The target is the pre-mRNA-splicing factor CWC22 homolog from Protostomia.

Target sequence: GLLCRSVIQAQAASPTFTHVYAGLVSVINTKFPQIGELMMRRLVIQFRRGFKRNDKALCLSTTRFLAHLVNQQVAHEVIALEILTLLLENPTDDSVEVSIGFLKESGQKLTEVSPRGINAIFERLRNILHEGMIDKRVQYMIEVMFAVRKDGFK

Starting nanobody binder, numbered sequentially: QVQLVESGGGLVQPGGSLRLSCAASGFTDYLVYMGWFRQDPGKEREFVAALDLLEGSTAYADSVKGRFTISRDNAKNTLYLQMNNPKPEDTAVYYCARKHLGIGPSDPEKYNYWGQGTQVTVSS

Co-folded model of the target and the binder:
Amino acid sequence: GLLCRSVIQAQAASPTFTHVYAGLVSVINTKFPQIGELMMRRLVIQFRRGFKRNDKALCLSTTRFLAHLVNQQVAHEVIALEILTLLLENPTDDSVEVSIGFLKESGQKLTEVSPRGINAIFERLRNILHEGMIDKRVQYMIEVMFAVRKDGFK
Amino acid sequence: QVQLVESGGGLVQPGGSLRLSCAASGFTDYLVYMGWFRQDPGKEREFVAALDLLEGSTAYADSVKGRFTISRDNAKNTLYLQMNNPKPEDTAVYYCARKHLGIGPSDPEKYNYWGQGTQVTVSS
Repeated sequence: GLLCRSVIQAQAASPTFTHVYAGLVSVINTKFPQIGELMMRRLVIQFRRGFKRNDKALCLSTTRFLAHLVNQQVAHEVIALEILTLLLENPTDDSVEVSIGFLKESGQKLTEVSPRGINAIFERLRNILHEGMIDKRVQYMIEVMFAVRKDGFK
Repeated sequence: QVQLVESGGGLVQPGGSLRLSCAASGFTDYLVYMGWFRQDPGKEREFVAALDLLEGSTAYADSVKGRFTISRDNAKNTLYLQMNNPKPEDTAVYYCARKHLGIGPSDPEKYNYWGQGTQVTVSS
């Protein structure tokens, strides 16, 4: 309990080191899978709270951490696809921006393990772009993400 | 691959009790809500109760508060609805349902997986 809260707080305070904290959780999860599961539960709860409150920063922080846990196979990729589906179901400038940030971190792994799932996400992004209901800055972010996908998420 | 199978429906007298069960398979605990809904022929599905699988909190429709209790047996992956003091207006087909990560437990349009239903009849 205390360890999980401390790691989540540290990651939120220093998001550029998210891969380090995810690596720590991955090592702990190898020996103590119950701690990895608790970590996942706490992160999902935090993301859900951020989404309900329209707290963009909390959504960005939690999805960044979750993406790295998916990349390290601590978390099942279905969680990533469900988060993306939720963010894009009723899109706003913020929710699309959070989903783009999540795809930057998780997209290569999702392409490897769930190619049909990630394709559905990108088709949703294409529809959002064509509807033209979001700010032009965010429309540009979608266009860049299609280019990133074409380049294999390099 | 998600399967939800309800059981335990039947005839019950007003003031008695009945327990519905929902056996669940083919999913992980990462999905947020499981719930019970009910439906009369020709009407929309009505929210009865929901359990947040991550935080453990419950929600109930006003019409069943204090009479029905939702619970889960984690070892058997089974959701329950304990129906105490049922009334004739509780007569319906009861459905078990499961939901994505989402907001609010009571909107049936947000539930992705549904059982086939079990009939509960409260005799007058």

All structures and binding outcomes here are computed predictions, not measurements.

## Step 1: Leu31, Asp52, Glu55, Leu101

Problem: Binder Asp52 and Glu55 form salt bridges with target Arg48, Leu101 rests on target Val44 and Ile83, and Leu31 has no steady contact. Are Leu31 to Phe, Asp52 to Ile, Glu55 to Pro and Leu101 to Ile together deleterious to predicted binding?

Solution: Yes, severely, and no reliable pose emerges. Removing both acidic partners of Arg48 is a plausible cause.

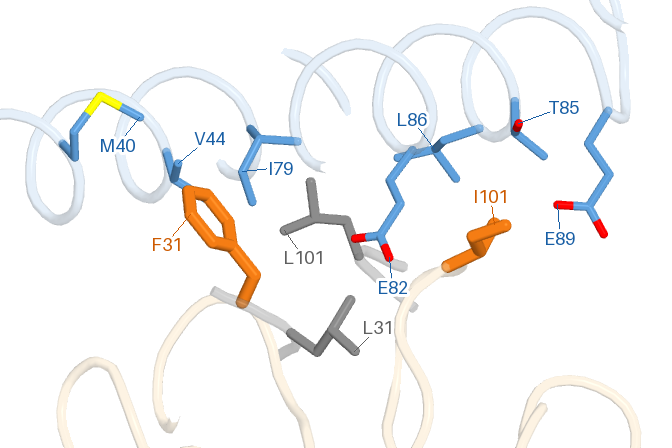
Leu101 to Ile and Leu31 to Phe near target Met40, Val44 and Ile79, with old side chains gray, new ones orange and target residues blue. Only one of the repeated predictions is pictured each time, with dashes for its possible hydrogen bonds; the discussion ignores those that don't recur across predictions.

## Step 2: Tyr30, Asp52, Ile103, Lys110

Problem: Binder Tyr30 touches target Met40 and Ile79, and Ile103 touches target Phe51 and Lys52. Asp52 and Lys110 pair with target Arg48 and Glu89, respectively. What follows from Tyr30 to Leu, Asp52 to Ala, Ile103 to Trp and Lys110 to Tyr?

Solution: Greatly impaired predicted binding, with no dependable pose. Losing two salt bridges may contribute.

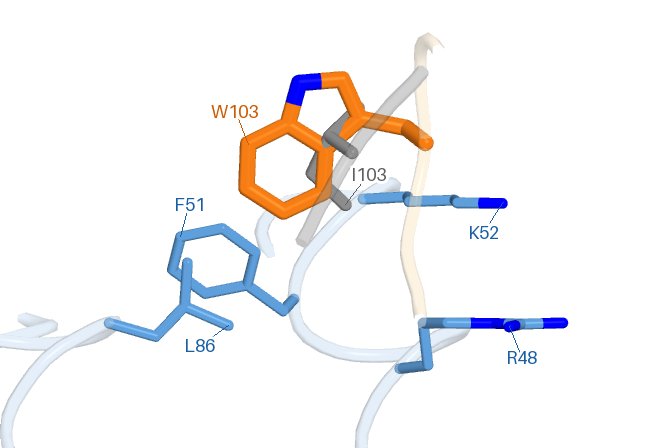
Ile103 to Trp near target Phe51 and Lys52.

## Step 3: Val32

Problem: Binder Val32, in CDR1, lies against target Arg48. Does Val32 to Tyr leave the target bound more firmly?

Solution: Yes, more firmly in the prediction, and this becomes the baseline. The pose shifts, and binder Tyr32 and Thr28 both touch and hydrogen-bond to target Glu82, while Leu54 leaves target Val44 and Ile45. Tyrosine probably helps by offering the acid a hydroxyl, which valine lacks.

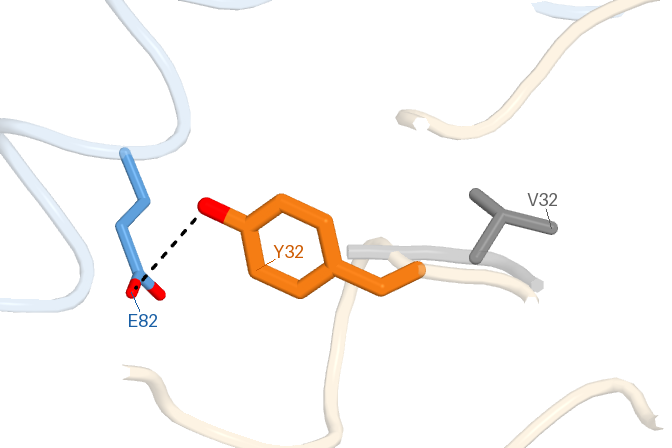
Val32 to Tyr beside target Glu82.

## Step 4: Gly102

Problem: Binder Gly102, in CDR3, makes no lasting contact. Is the binder improved by Gly102 to Val?

Solution: It appears not; predicted binding worsens sharply and the pose becomes uncertain. This version of the loop may need glycine's flexibility or small size.

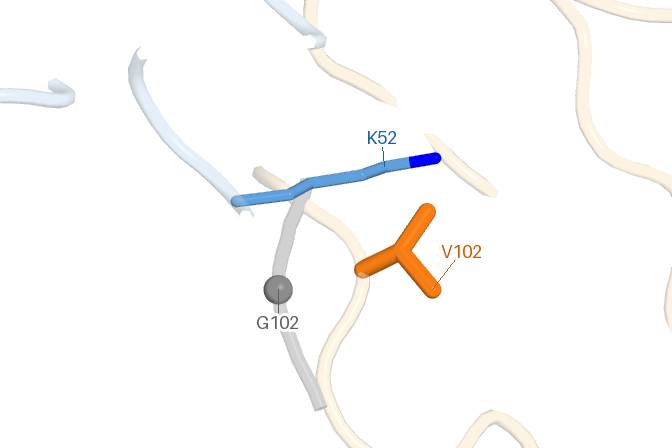
Gly102 to Val near target Lys52.

## Step 5: Lys110

Problem: In the baseline's shifted pose, binder Lys110 has no steady partner. Is Lys110 to Glu expected to keep, gain or lose binding?

Solution: It is likely to lose binding. Glu110 finds no partner either. Binder Leu101 leaves target Phe51 and Lys52, while Leu54 regains target Val44 and Ile45, so the charge reversal may act indirectly.

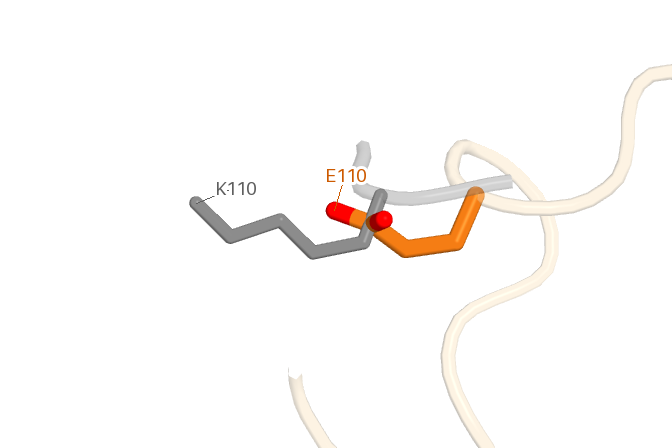
Lys110 to Glu, with no target residue close enough to draw.

## Step 6: Glu109

Problem: Binder Glu109 has no regular contact with the target. Is the Glu109 to Ser variant a stronger binder?

Solution: No, it is predicted to bind about as well, and the baseline stays. Ser109 also sits clear of the target, which probably explains the tolerance, although binder Leu54 loses a backbone hydrogen bond to target Arg41.

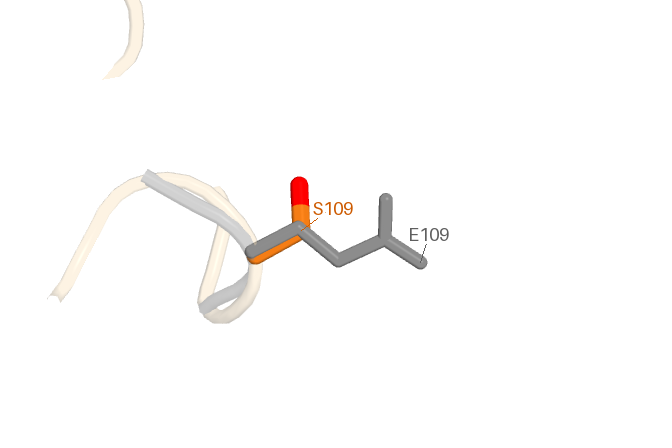
Glu109 to Ser, with no target residue nearby.

## Step 7: Tyr32, Glu55, His100, Asp107

Problem: Binder Tyr32, Glu55 and His100 engage target Glu82, Arg48 and Glu89, respectively; Asp107 has no steady partner. Are Tyr32 to Val, Glu55 to Asp, His100 to Arg and Asp107 to Ser deleterious?

Solution: Yes, strongly so in the model, which yields no trustworthy pose. Giving up Tyr32's hydrogen bond may explain part of it.

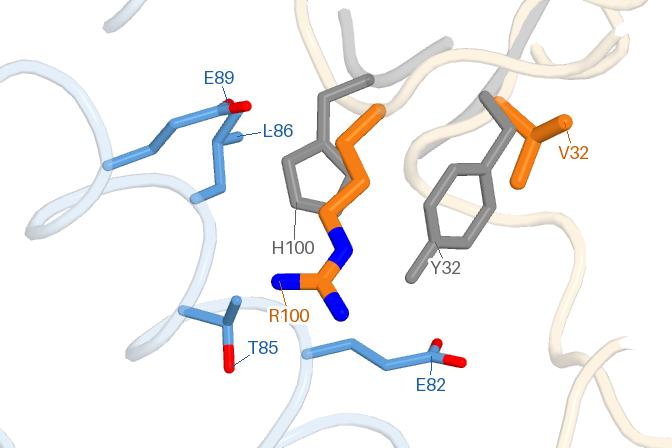
His100 to Arg and Tyr32 to Val near target Glu82 and Glu89.

## Step 8: Asp29, His100, Gly102

Problem: Binder His100 touches target Thr85 and Leu86 and hydrogen-bonds to Glu89; binder Asp29 and Gly102 lack steady contacts. How does binding respond to Asp29 to Phe, His100 to Arg and Gly102 to Val?

Solution: Predicted binding improves, and all three enter the baseline. In a shifted pose, Arg100 forms a salt bridge with target Glu89, and Val102 nestles against target Phe47, Arg48, Phe51 and Leu86. Phe29 finds no partner, and binder Thr28 moves from target Glu82 to the His76 backbone. Charge pairing and nonpolar packing plausibly help, but Val102 alone fares badly in step 4, so its fit seems to depend on the accompanying substitutions.

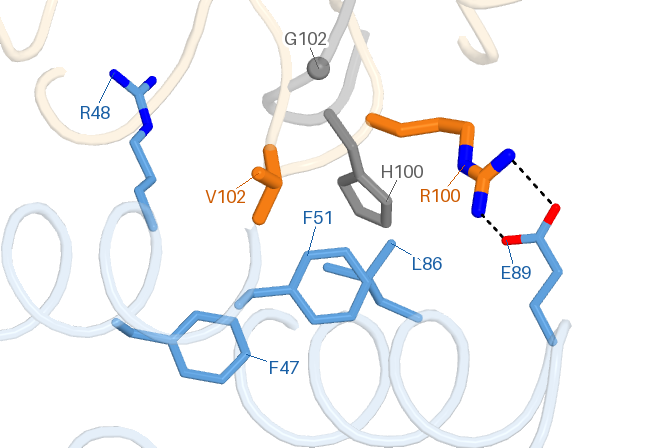
His100 to Arg and Gly102 to Val with target Phe47, Arg48, Phe51, Leu86 and Glu89.

## Step 9: Tyr113

Problem: Binder Tyr113 only grazes target Glu82. Does Tyr113 to Val hold the target more firmly than the baseline does?

Solution: No, less firmly, by the prediction. Val113 makes no steady contact. So faint a lost contact hardly explains the decline; the ring may support CDR3.

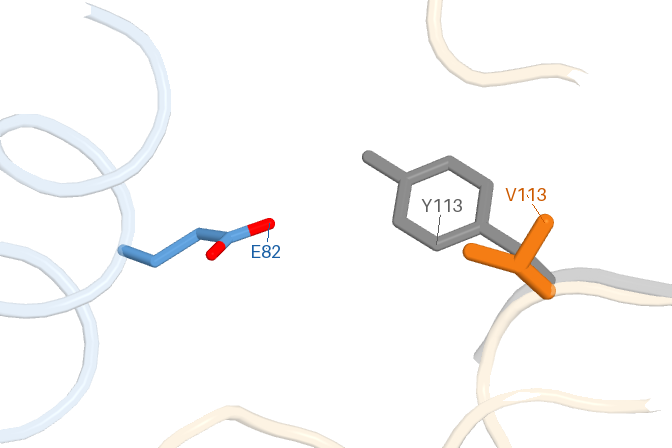
Tyr113 to Val near target Glu82.

## Step 10: Phe27, Thr28, Leu31, Leu101

Problem: Binder Phe27 brushes target His76, and Thr28 bonds to its backbone. Leu31 covers target Met40 and Val44, and Leu101 covers target Ile79 and Ile83. Is the binder improved by Phe27 to Asp, Thr28 to Gly, Leu31 to Val and Leu101 to Phe?

Solution: It appears not; modelled binding worsens greatly. Phe101 adds target Val44 and Glu82, but the three new CDR1 residues lose contact, the pose shifts, and binder Tyr32's hydrogen bond to Glu82 breaks. The CDR1 losses probably outweigh the larger ring's gains.

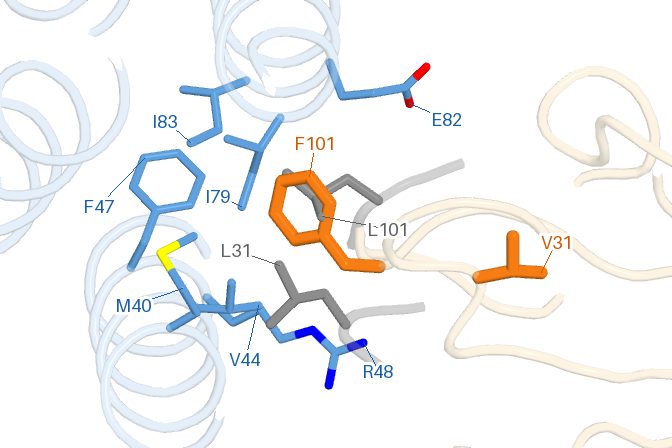
Leu101 to Phe and Leu31 to Val near target Met40, Val44, Ile79 and Ile83.

## Step 11: Thr28, Tyr30, Leu31, Glu55

Problem: Binder Tyr30 lies on target Glu37 and Arg41, while Thr28, Leu31 and Glu55 still engage target His76, Met40 and Arg48, respectively. Should Thr28 to Val, Tyr30 to Lys, Leu31 to Asp and Glu55 to Tyr keep, gain or lose binding?

Solution: A large loss is likely, with no credible pose. Aspartate would suit the nonpolar patch under Leu31 poorly, and a hydrogen bond and salt bridge are also sacrificed.

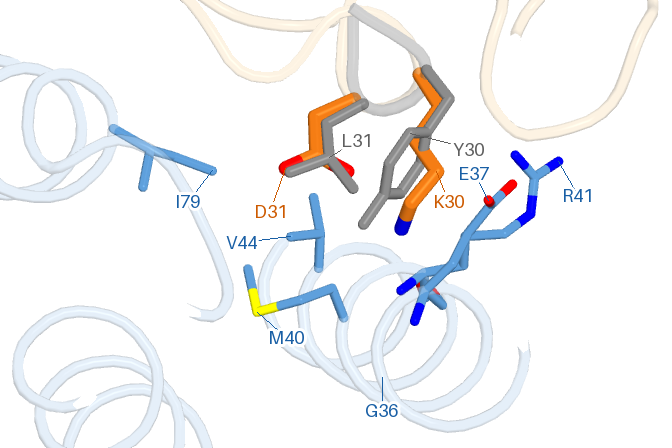
Leu31 to Asp and Tyr30 to Lys near target Glu37, Met40, Arg41 and Val44.

## Step 12: Tyr30, Leu54, Val102

Problem: Binder Tyr30 meets target Glu37 and Arg41, Leu54 spans target Arg41, Val44, Ile45 and Arg48, and Val102 sits against target Phe47, Phe51 and Leu86. Do Tyr30 to His, Leu54 to Phe and Val102 to Asp make a stronger binder?

Solution: No, a far weaker one is predicted, without a settled pose. Placing a charge in Val102's largely hydrophobic site is one likely cost.

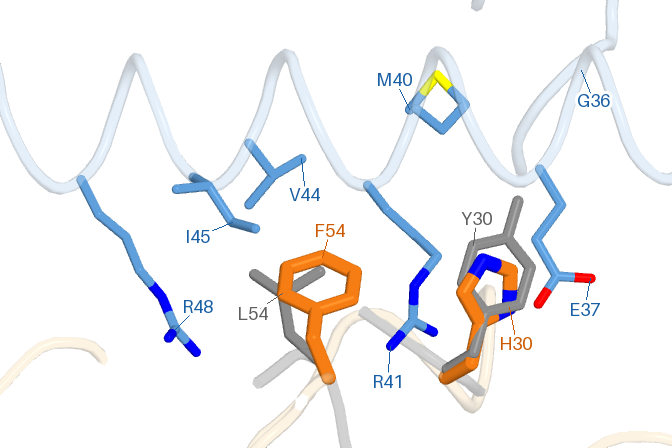
Leu54 to Phe and Tyr30 to His near target Glu37, Arg41, Val44 and Ile45.

## Step 13: Tyr33, Ser57, Lys99, Ile103

Problem: Binder Tyr33, Ser57, Lys99 and Ile103 all lack steady target contacts. Are Tyr33 to Ala, Ser57 to Thr, Lys99 to Gln and Ile103 to Gly deleterious?

Solution: No; they are predicted to be advantageous and join the baseline. Ala33 and Gln99 just brush target Arg48, while Thr57 and Gly103 remain free. Binder Leu53 replaces Leu54 on target Arg41 and Val44, and Leu31 gains target Ile79. Less bulk and less positive charge near Arg48 may let the loops settle, though no substitution can be credited alone.

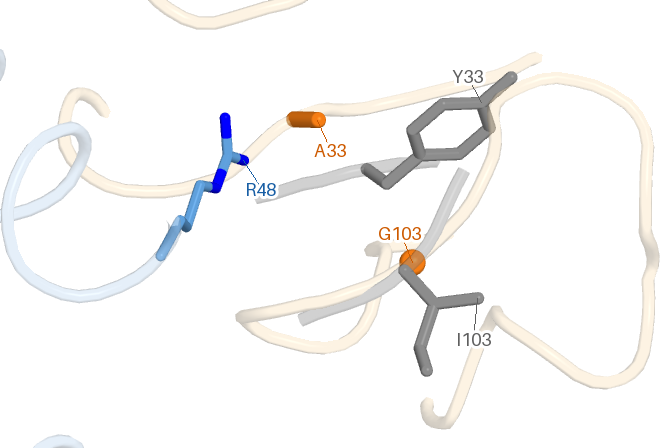
Tyr33 to Ala and Ile103 to Gly with target Arg48.

## Step 14: Tyr32, Asp52, Arg100

Problem: Binder Tyr32, Asp52 and Arg100 pair with target Glu82, Arg48 and Glu89, respectively. What is the outcome of Tyr32 to Thr, Asp52 to Gln and Arg100 to Glu?

Solution: Heavily impaired predicted binding, and no reliable pose. Three polar anchors change at once, and Glu100 would probably repel Glu89.

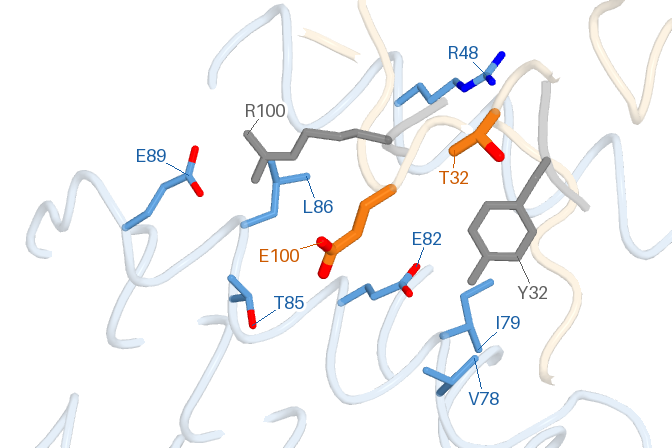
Tyr32 to Thr and Arg100 to Glu near target Ile79, Glu82 and Glu89.

## Step 15: Tyr32, Gln99, Val102

Problem: Binder Tyr32 contacts target Ile79 and Glu82, Gln99 skims target Arg48, and Val102 meets target Arg48, Phe51, Lys52 and Leu86. Do Tyr32 to Val, Gln99 to Met and Val102 to Phe tighten the hold?

Solution: No, the modelled hold is much looser. Val32 and Met99 lose contact, and Phe102 keeps only Lys52 and Leu86. Valine seems too short at 32, and phenylalanine may be too bulky at 102.

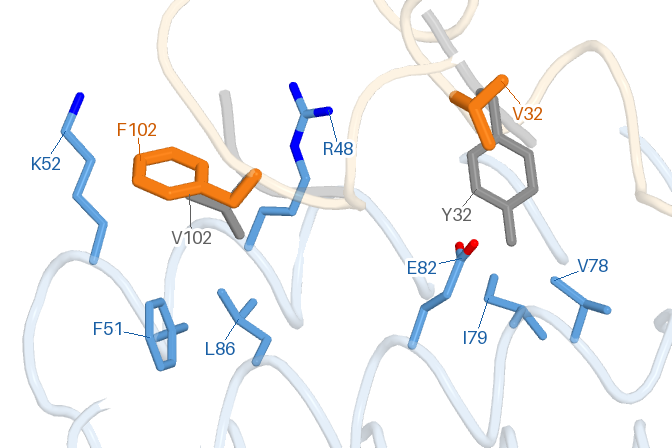
Val102 to Phe and Tyr32 to Val near target Phe51, Lys52, Glu82 and Leu86.

## Step 16: Leu53

Problem: Binder Leu53, in CDR2, lies along target Arg41, Val44, Ile45 and Arg48, with a backbone hydrogen bond to Arg41. Is the binder improved by Leu53 to Pro?

Solution: It appears not; predicted binding hardly changes, and the baseline stays. Pro53 loses these contacts, but binder Leu54 moves onto Arg41 and Val44, apparently compensating.

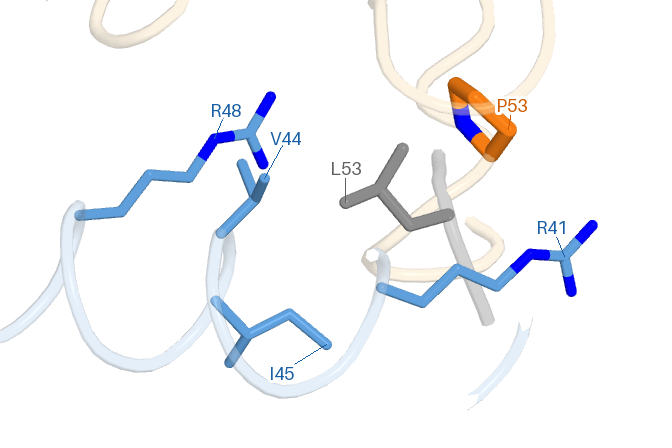
Leu53 to Pro beside target Arg41, Val44, Ile45 and Arg48.

## Step 17: Gly26, Tyr30, Leu101

Problem: Binder Gly26's backbone bonds to target His76, Tyr30 covers target Glu37, Met40 and Arg41, and Leu101 touches target Ile79, Glu82 and Ile83. Should Gly26 to Asn, Tyr30 to Asn and Leu101 to Lys keep, gain or lose binding?

Solution: They are likely to lose a great deal, leaving the pose unresolved. Asparagine offers less packing surface than tyrosine, and lysine probably suits the two isoleucines poorly.

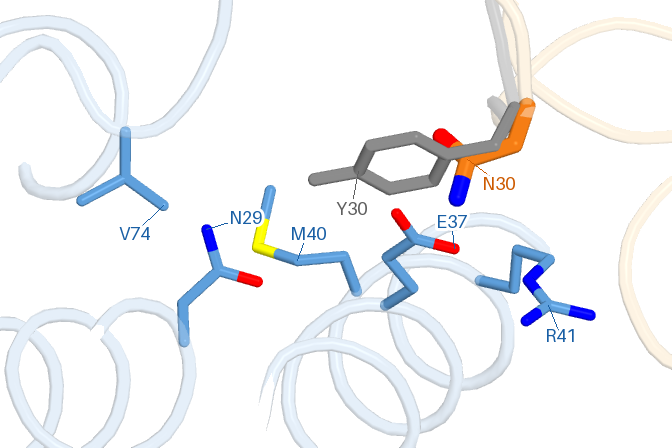
Tyr30 to Asn near target Glu37, Met40 and Arg41.

## Step 18: Leu31, Ala33, Arg100, Leu101

Problem: Binder Leu31 and Leu101 cover the patch around target Ile79, Ala33 brushes target Arg48, and Arg100 pairs with target Glu89. Do Leu31 to Phe, Ala33 to Ile, Arg100 to Asp and Leu101 to Ile give a stronger binder?

Solution: No, a much weaker one is expected, in a different pose. Phe31 spreads across target Val44, Arg48, Ile79, Ile83 and Leu86, Ile101 moves to Arg48 and Leu86, and Ile33 makes only glancing contact. Asp100 lies close to Glu89, probably turning attraction into repulsion.

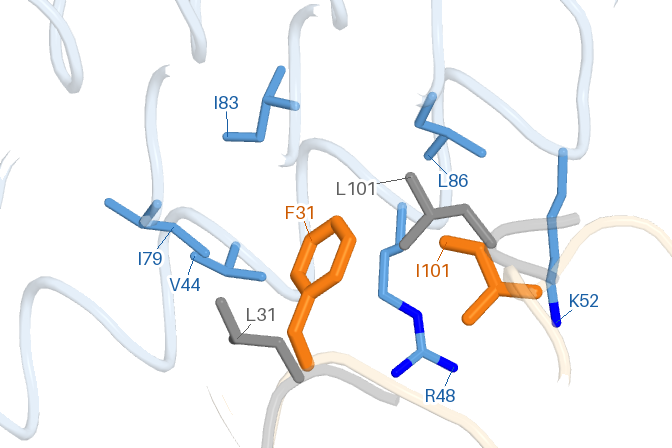
Leu31 to Phe and Leu101 to Ile near target Val44, Arg48, Ile79 and Leu86.

## What the target wants

The best design comes from step 13 and also carries the substitutions of steps 3 and 8. It has a confidently modelled interface and is predicted to bind far better than the start.

Final sequence: QVQLVESGGGLVQPGGSLRLSCAASGFTFYLYAMGWFRQDPGKEREFVAALDLLEGTTAYADSVKGRFTISRDNAKNTLYLQMNNPKPEDTAVYYCARQRLVGGPSDPEKYNYWGQGTQVTVSS

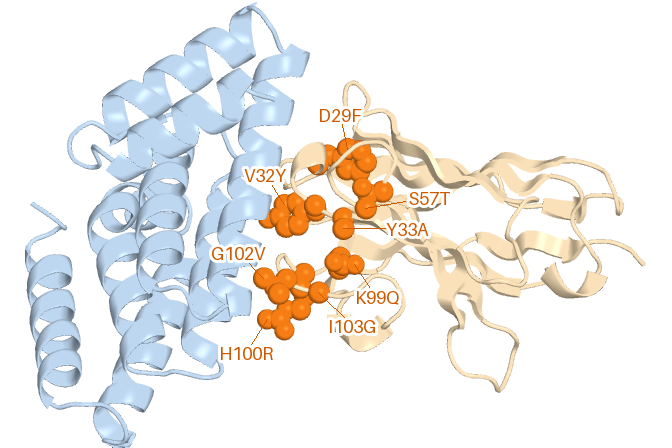
The final complex, with the target pale blue, the binder pale orange and side chains that differ from the start as orange spheres.

The predictions favor aliphatic binder residues on the target's nonpolar helical surfaces: Leu31 on Met40, Val44 and Ile79, Leu101 on Ile79 and Ile83, Val102 on Phe51 and Leu86, and a leucine at 53 or 54 on Val44. Binder Tyr30 adds a broad ring over target Glu37, Met40 and Arg41.

Around this core, they favor matched polar partners: binder Asp52 for target Arg48, Arg100 for target Glu89, and Tyr32 and Arg98 for target Glu82. Binder Gly26 and Thr28 hydrogen-bond to target His76. Of these, only Tyr32 shows its benefit as a lone substitution.

Combinations that put charges at binder positions 31, 101 or 102, place an acid at 100, or remove Asp52 or Tyr32 are all predicted to fare poorly, though blame cannot be assigned singly. Residues with little or no contact also deserve care, since Lys110 to Glu and Tyr113 to Val each weaken predicted binding.